A mostly helical protein surface mixes nonpolar side chains, such as alanine, leucine and methionine, with charged aspartate, lysine and arginine. A binder has to cover the first kind without stranding the second away from water or a partner. Here the surface belongs to an HdeA/HdeB family protein from Asticcacaulis, and the binder is a 90-residue miniprotein. All structures are computed, and every statement about binding is a prediction from a modeled interface, with nothing measured.

Target sequence: MFGRLVMGMMLVAGAAQAQTAVPPAPVPQSSKQELEEFAKGCAAVYLMAADTAKGDDLSQAMVRGASTVDYYRQSTGLTAEQVNQAITDMRDRLTERLARNPQPSLKELRANCDAAFSRAGG

Starting binder: NKKKKAKRVEKKIKELWNAFMAKKDDDDDDDDDEEMEKLEEQFVQVLEEAGFPPKVIEVLLVLFKLLLRNDAEPFLPYFIRFVFELLEEQ

Predicted starting complex, target first:
């Protein structure tokens, strides 16, 4: 429930901003494909964050990661297996990128994902 | 002792994950509430036998069900590690 609600609120907030004014930065006007790509990236980021997270931070990474996975699956119509493979592939790509170029850090990447959840709730 | 508990808990959680997923794949869901209750009772029993207090088990069950509902299997190893962290804190 939490992830679907938060993602739905984020999409509604984006649509509401387009109806009345320029969307707030840093959320651009997003196509379905752009939101799907963002969701895939964030699910991978939460997976990577979970690798080193502990306690409450770990539980949050799991909750937000799972919610993001659900959004990606419902939006794309992919099977659970296809979704899990796509997210794992994205995690592997981000891991390789961070090994070559540690900036932006995983913490900074996660902050972008967390901001999307905060905007949806806020 | 905790290492042995952790291995048993891990194995049972993985078995329960597969059982929940198999039930979720069934069509209709006419009688799923009874089967789901049985699986939830097994999950609670596994954690009770590991020594977790009821309030912690309730939180873990909520989180486990969230991962199941969202098809978030890549997060299952981290859920298990979270359980291990809590086991060590006892």
């Amino acid at each position: 429930m939490f992830g679907r609600l938060v993602m739905g609120m984020m999409l509604v907030a984006g649509a509401a901003q387009a109806q009345t004014a320029v969307p707030p930065a840093p959320v651009p006007q997003s196509s379905k494909q752009e939101l799907e790509e963002f969701a895939k990236g964030c699910a991978a980021v939460y997976l990577m964050a979970a690798d080193t997270a502990k306690g409450d931070d770990l539980s949050q990474a799991m909750v937000r990661g799972a919610s993001t996975v659900d959004y990606y699956r419902q939006s794309t119509g992919l099977t659970a297996e296809q979704v899990n493979q796509a997210i794992t592939d994205m995690r592997d790509r981000l891991t390789e990128r961070l090994a070559r170029n540690p900036q932006p850090s995983l913490k900074e990447l996660r902050a972008n994902c967390d901001a999307a959840f905060s905007r949806a709730g806020g | 002792n905790k290492k042995k508990k952790a291995k048993r808990v891990e194995k049972k959680i993985k078995e329960l994950w597969n059982a929940f997923m198999a039930k979720k794949d069934d069509d209709d869901d006419d009688d799923d509430d009874e089967e789901m209750e049985k699986l939830e009772e097994q999950f609670v029993q596994v954690l009770e036998e590991a020594g977790f207090p009821p309030k912690v088990i309730e939180v873990l069950l909520v989180l486990f069900k969230l991962l199941l509902r969202n098809d978030a299997e890549p997060f299952l190893p981290y859920f298990i590690r979270f359980v291990f962290e809590l086991l060590e804190e006892q």

Every mutation is in the binder. Each variant is built from, and compared with, the reference: the best design up to that point.

Problem. What happens when Glu73 goes to Asn and Glu85 to Gln, both in helix 4?

Solution. The pair is expected to reduce affinity, and the reference stays. Glu85 lies against target Lys54 and hydrogen-bonds to the backbone of target Gly55, whereas Gln only grazes that loop. Position 73 is marginal either way. Binder Arg81 gains a salt bridge to target Asp51 but loses its hydrogen bond to target Ala53. A looser hold on the loop may contribute, though neither mutation is isolated.

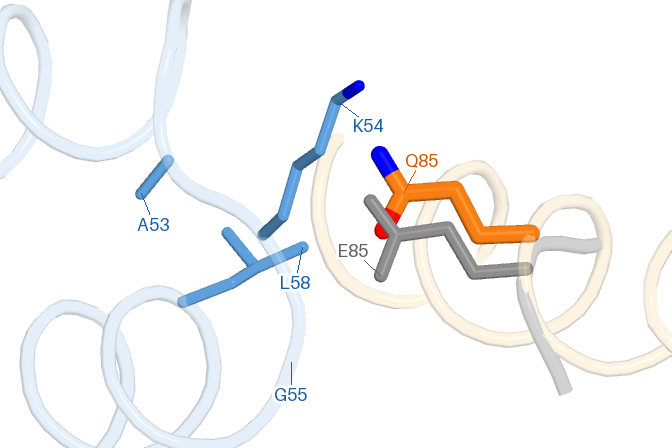
Glu85 to Gln beside target Lys54 and Gly55, with the old side chain gray, the new one orange and target residues blue. The close-ups each come from a single predicted structure, whose polar contacts are dashed; the discussion ignores those that don't recur across predictions.

Problem. How does the binder respond to Leu67 to Phe in helix 3, together with Glu85 to Phe?

Solution. Affinity is expected to fall sharply, and the variant is dropped. Leu67 only brushes target Met62 and Ala66, while Glu85 meets the target loop. No reliable bound arrangement emerges with the two rings. Crowding is possible, but there are no new contacts to show it.

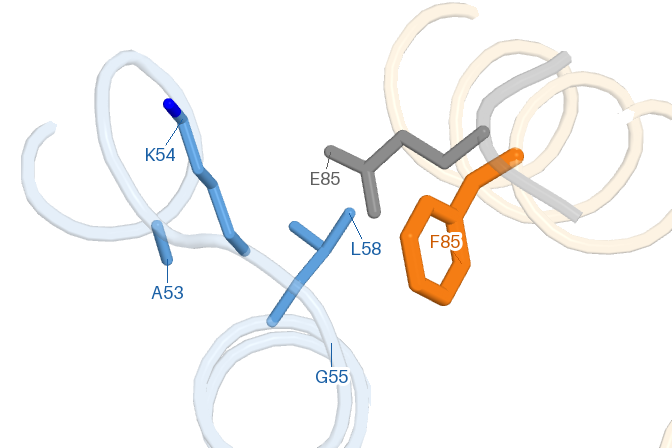
Glu85 to Phe near target Ala53, Lys54, Gly55 and Leu58.

Problem. What does one added hydroxyl do, in Phe82 to Tyr on helix 4?

Solution. It is expected to enhance affinity, and Tyr82 enters the reference. Both rings rest against target Gly55, Leu58, Ser59 and Met62. A hydroxyl may suit this partly polar patch, but no new hydrogen bond appears, so the contacts leave the gain unexplained.

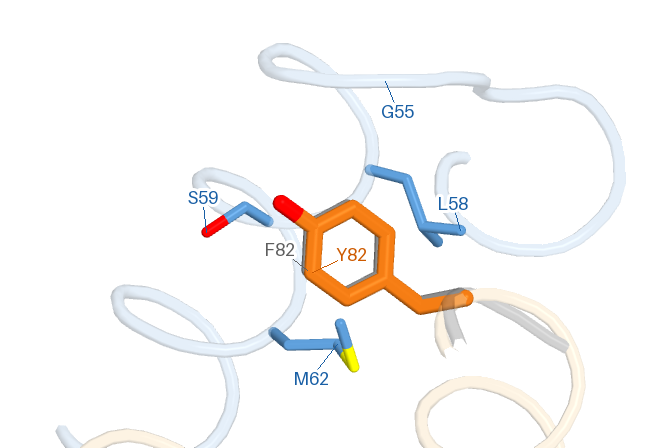
Phe82 to Tyr with target Gly55, Leu58, Ser59 and Met62.

Problem. One turn back along helix 4, what follows from Tyr78 to Leu?

Solution. A large reduction in affinity is expected, so Tyr78 remains. Tyrosine covers target Leu47, Ala50, Asp51 and Met62 and hydrogen-bonds to that aspartate. With leucine, the model cannot place the binder with confidence. Leucine has neither a flat ring nor a polar group, which suggests that nonpolar bulk alone is insufficient here.

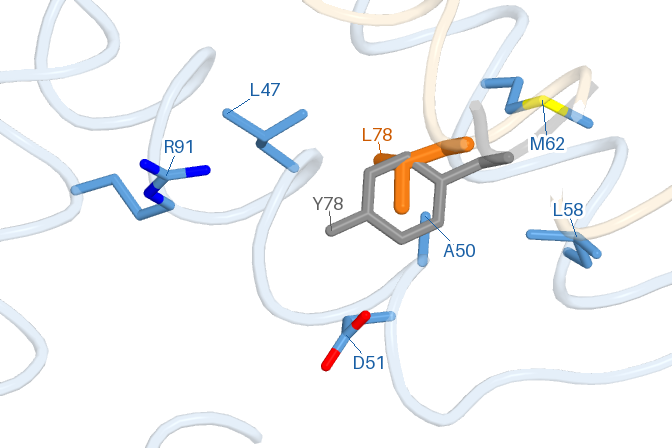
Tyr78 to Leu among target Leu47, Ala50, Asp51 and Met62.

Problem. What is the effect of Asn70 to Asp in helix 3?

Solution. This mutation is expected to reduce affinity and is not kept. Asn70 sits against target Ala66 and Asp70. The aspartate instead forms a salt bridge with target Arg73, touches target Ala80 and makes a backbone hydrogen bond with target Asn84. Nearby, binder Arg69 and Asp71 gain contacts, while binder Ala72 leaves target Ala66. Repulsion from the target's own Asp70 may drive this rearrangement, and the new salt bridge evidently does not pay for it.

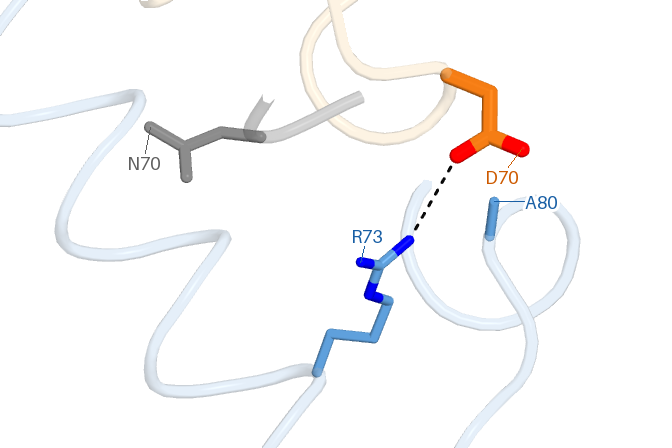
Asn70 to Asp near target Arg73 and Ala80, with the old binder laid onto the new pose.

Problem. In the loop between helices 3 and 4, how does Ala72 to Ile fare?

Solution. It is expected to reduce affinity greatly, and alanine stays. Isoleucine keeps the contact with target Ala66 and reaches target Val69, and binder Leu66 and Asn70 pick up interactions. However, binder Asn70 leaves target Ala66, binder Asp71 loses its salt bridge to target Arg73, and binder Tyr78 comes off target Met62. The larger, branched side chain probably displaces its neighbors.

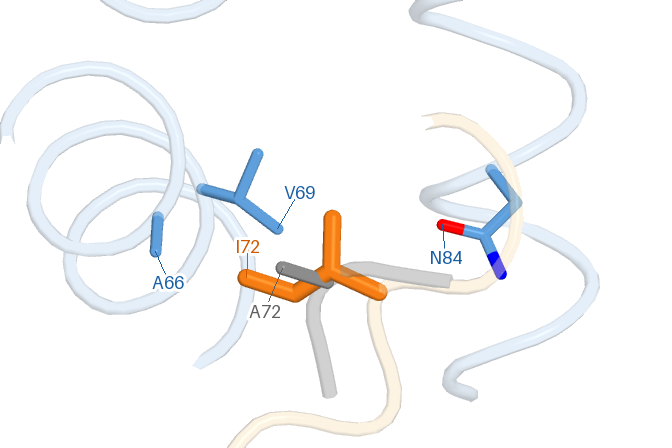
Ala72 to Ile beside target Ala66, Val69 and Asn84.

Problem. What comes of Phe75 to His, Tyr78 to Arg and Arg81 to Lys, all on helix 4?

Solution. Much lower affinity is expected, and none is retained. In the reference, Phe75 nestles among target Tyr46, Leu47, Met62 and Gly65, Tyr78 partners target Asp51, and Arg81 hydrogen-bonds to the backbone of target Ala50, Asp51 and Ala53. The variant has no dependable pose. Putting polar and charged groups against nonpolar surface is a plausible cost, but the three effects cannot be separated.

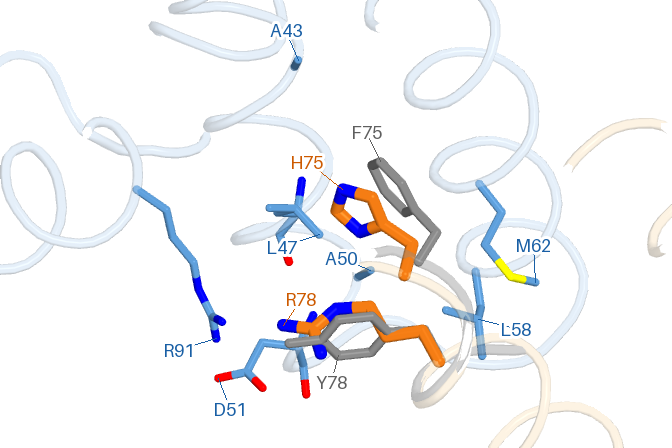
Tyr78 to Arg and Phe75 to His near target Leu47, Asp51 and Met62, with the variant laid onto the earlier design's pose.

Problem. What results from Ala72 to Val combined with Arg81 to Leu?

Solution. The combination is expected to reduce affinity, leaving the reference unchanged. Valine reaches target Val69 and brings the same neighboring losses as isoleucine. Leu81 makes no lasting contact and cannot replace arginine's hydrogen bonds to the backbone carbonyls at the end of a target helix. Either change could be costly, although why the penalty is smaller than for Ile72 alone is unclear.

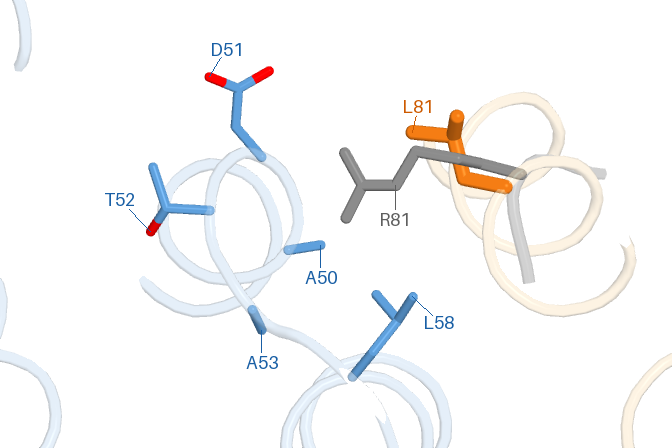
Arg81 to Leu near target Ala50, Asp51 and Ala53.

Problem. How do Asn70 to Thr and Tyr78 to His perform together?

Solution. They are expected to enhance affinity, and both join the reference. Thr70 stays against target Ala66 and Asp70 without adding charge. His78 touches target Leu47, Ala50 and Met62 and preserves the hydrogen bond to target Asp51, while binder Leu66 gains target Ala66. Histidine shares with tyrosine the ring and hydrogen-bond donor that leucine lacks, which may explain its fit. The credit belongs to the pair.

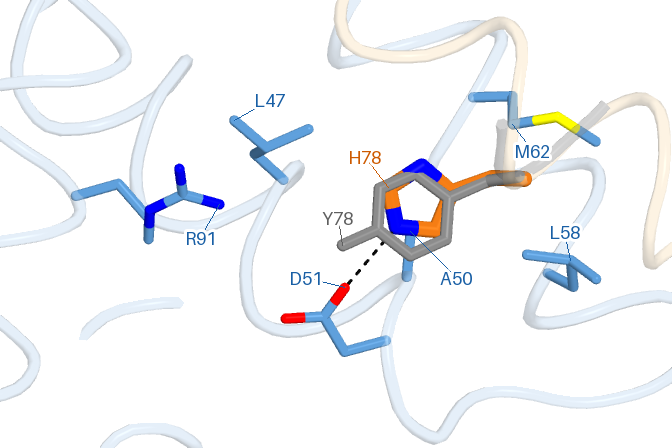
Tyr78 to His among target Leu47, Ala50, Asp51 and Met62.

Problem. What about Leu66 to Met in helix 3, with Phe79 to Ile in helix 4?

Solution. Reduced affinity is expected, so neither is adopted. Methionine touches target Val63 and Ala66, as leucine does, and Ile79 makes fuller contact with target Met62 than phenylalanine did. These contacts do not account for the decline. A change in the binder's internal packing is one possibility.

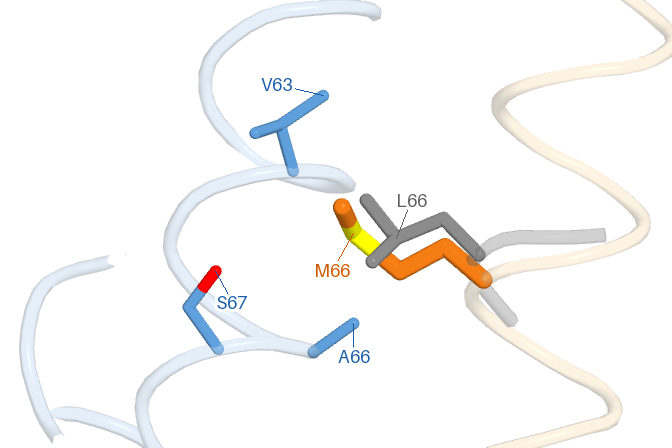
Leu66 to Met beside target Val63, Ala66 and Ser67.

Problem. How does Leu66 to Phe behave alongside Glu85 to Ile?

Solution. Affinity is expected to stay about the same, and the reference stands. Phe66 keeps target Val63 and Ala66. Ile85 gives up target Lys54 and Gly55 and only skims target Leu58. Either the glutamate's contacts are worth little, or the larger ring at 66 offsets their loss.

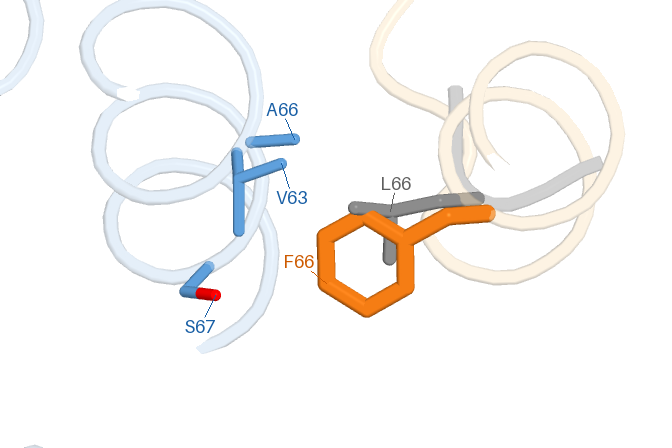
Leu66 to Phe beside target Val63, Ala66 and Ser67.

Problem. What happens with Pro74 to Ala, near the start of helix 4, and Glu85 to Pro?

Solution. This variant is expected to reduce affinity and is set aside. Ala74 keeps target Leu47 but trades packing against target Asn84 for a backbone hydrogen bond, and binder Glu73 gains one to the same residue. Pro85 has no persistent contact. Proline lacks a backbone NH and may distort the helix this far along, though the smaller side chain at 74 could also matter.

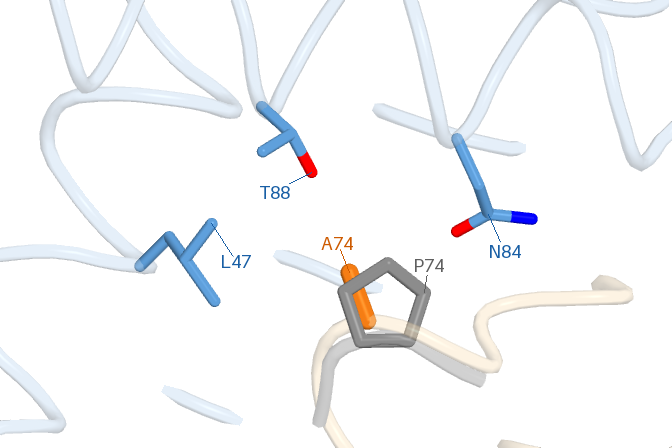
Pro74 to Ala near target Leu47, Asn84 and Thr88.

Problem. What is the outcome of Pro74 to Gln, Phe75 to Val and Tyr82 to His?

Solution. A steep drop in affinity is expected, and all three are discarded. The original residues span the site, from target Asn84 through Leu47 and Met62 to Leu58, and the variant yields no trustworthy complex. Valine probably underfills the space Phe75 occupies, but the two more polar replacements may be just as responsible.

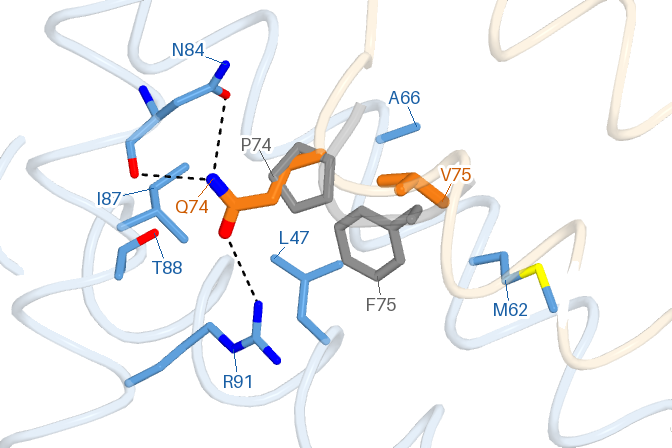
Phe75 to Val and Pro74 to Gln near target Leu47, Met62, Ala66 and Asn84.

Problem. With Thr70 and His78 now in place, what does Ala72 to Ile do?

Solution. Once more it is expected to reduce affinity greatly, so Ala72 remains. Isoleucine touches target Val69 but loses target Ala66. Binder Arg69 gains a salt bridge to target Asp70 and a backbone hydrogen bond with target Arg73, and binder His78 settles against target Asp51, yet these do not compensate. The same result in two backgrounds suggests that this position has little room.

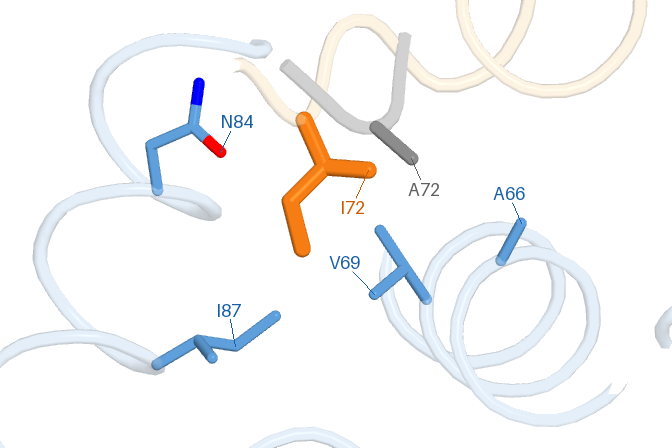
Ala72 to Ile near target Ala66, Val69 and Asn84.

Problem. What does a charge do in helix 3, with Leu63 to Lys?

Solution. Essentially no change in affinity is expected, and Leu63 is retained. Lysine exchanges a nonpolar contact with target Met62 for a hydrogen bond to target Ser59, while binder Arg81 gains target Leu58. The trade appears even, as might happen at an edge open to water.

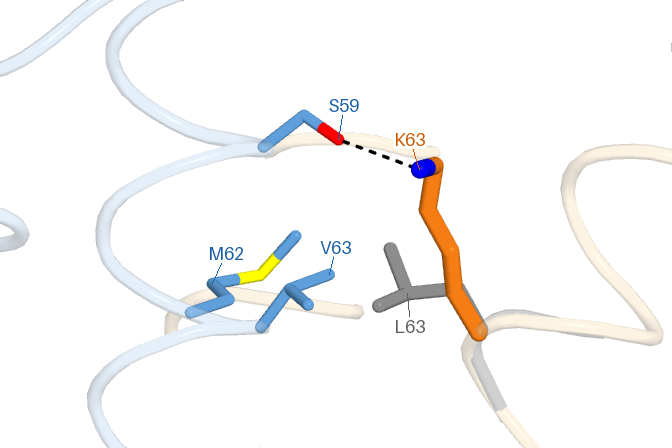
Leu63 to Lys beside target Ser59, Met62 and Val63.

Problem. What follows from Ala19 to Ser in helix 1, Asp71 to Gly in the loop, and Pro74 to Val?

Solution. Together they are expected to enhance affinity, and this variant becomes the reference. Position 19 makes no stable target contact before or after. Gly71 gives up target Ala80 but keeps a backbone hydrogen bond to target Asn84. Val74 preserves proline's packing against target Leu47 and Asn84 and adds a backbone hydrogen bond to the latter. Binder Glu73 also bonds to that asparagine, and binder Arg81 gains target Leu58. Valine's backbone NH and glycine's flexibility may help this turn fit, but no mutation can be credited alone.

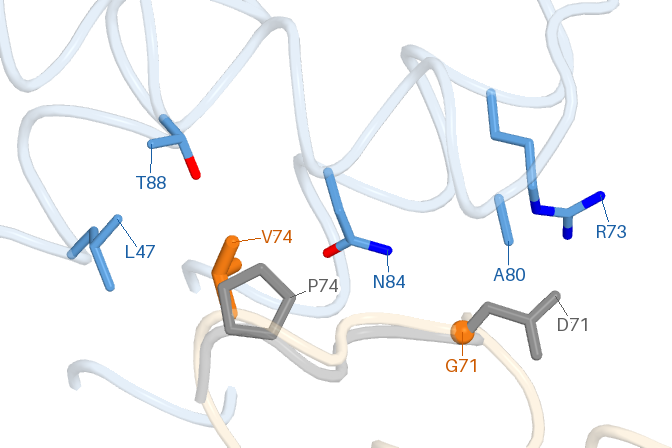
Pro74 to Val and Asp71 to Gly near target Leu47, Arg73, Ala80 and Asn84.

That variant is the best overall, with a confidently modeled interface and a predicted affinity far above that of the start. It carries Ser19, Thr70, Gly71, Val74, His78 and Tyr82.

Final binder: NKKKKAKRVEKKIKELWNSFMAKKDDDDDDDDDEEMEKLEEQFVQVLEEAGFPPKVIEVLLVLFKLLLRTGAEVFLPHFIRYVFELLEEQ

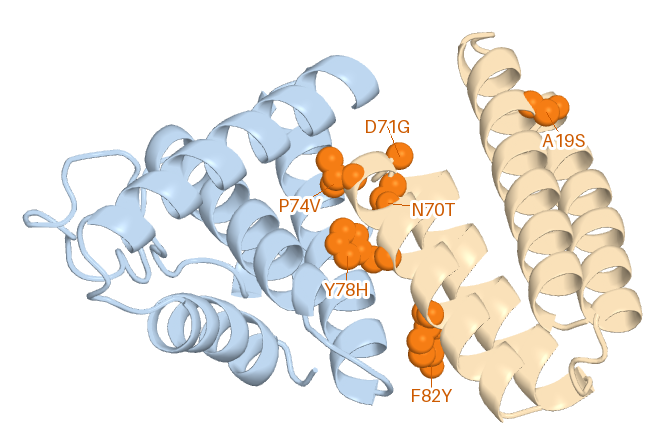
The whole final complex, with the target pale blue, the binder pale orange and side chains that differ from the start as orange spheres.

The predictions favor an interface carried by one face of binder helix 4. They favor Phe75 on the nonpolar patch around target Leu47 and Met62, a hydrogen-bonding ring at 78 facing target Asp51, Arg81 against the target backbone, and Tyr82 over target Leu58 and Ser59. Support for Phe75 and Arg81 comes from their contacts and from combined mutations only.

Around the binder's loop, the favored design has a neutral residue at 70, a small alanine at 72, and backbone groups at 71, 73 and 74 that can bond to target Asn84, with valine at 74 also covering target Leu47. Position 63 accepts leucine or lysine, and 66 and 85 show some latitude. The changes to avoid are branched bulk at 72, leucine at 78 and a negative charge at 70, and the predictions also discourage replacing several central helix 4 residues at once.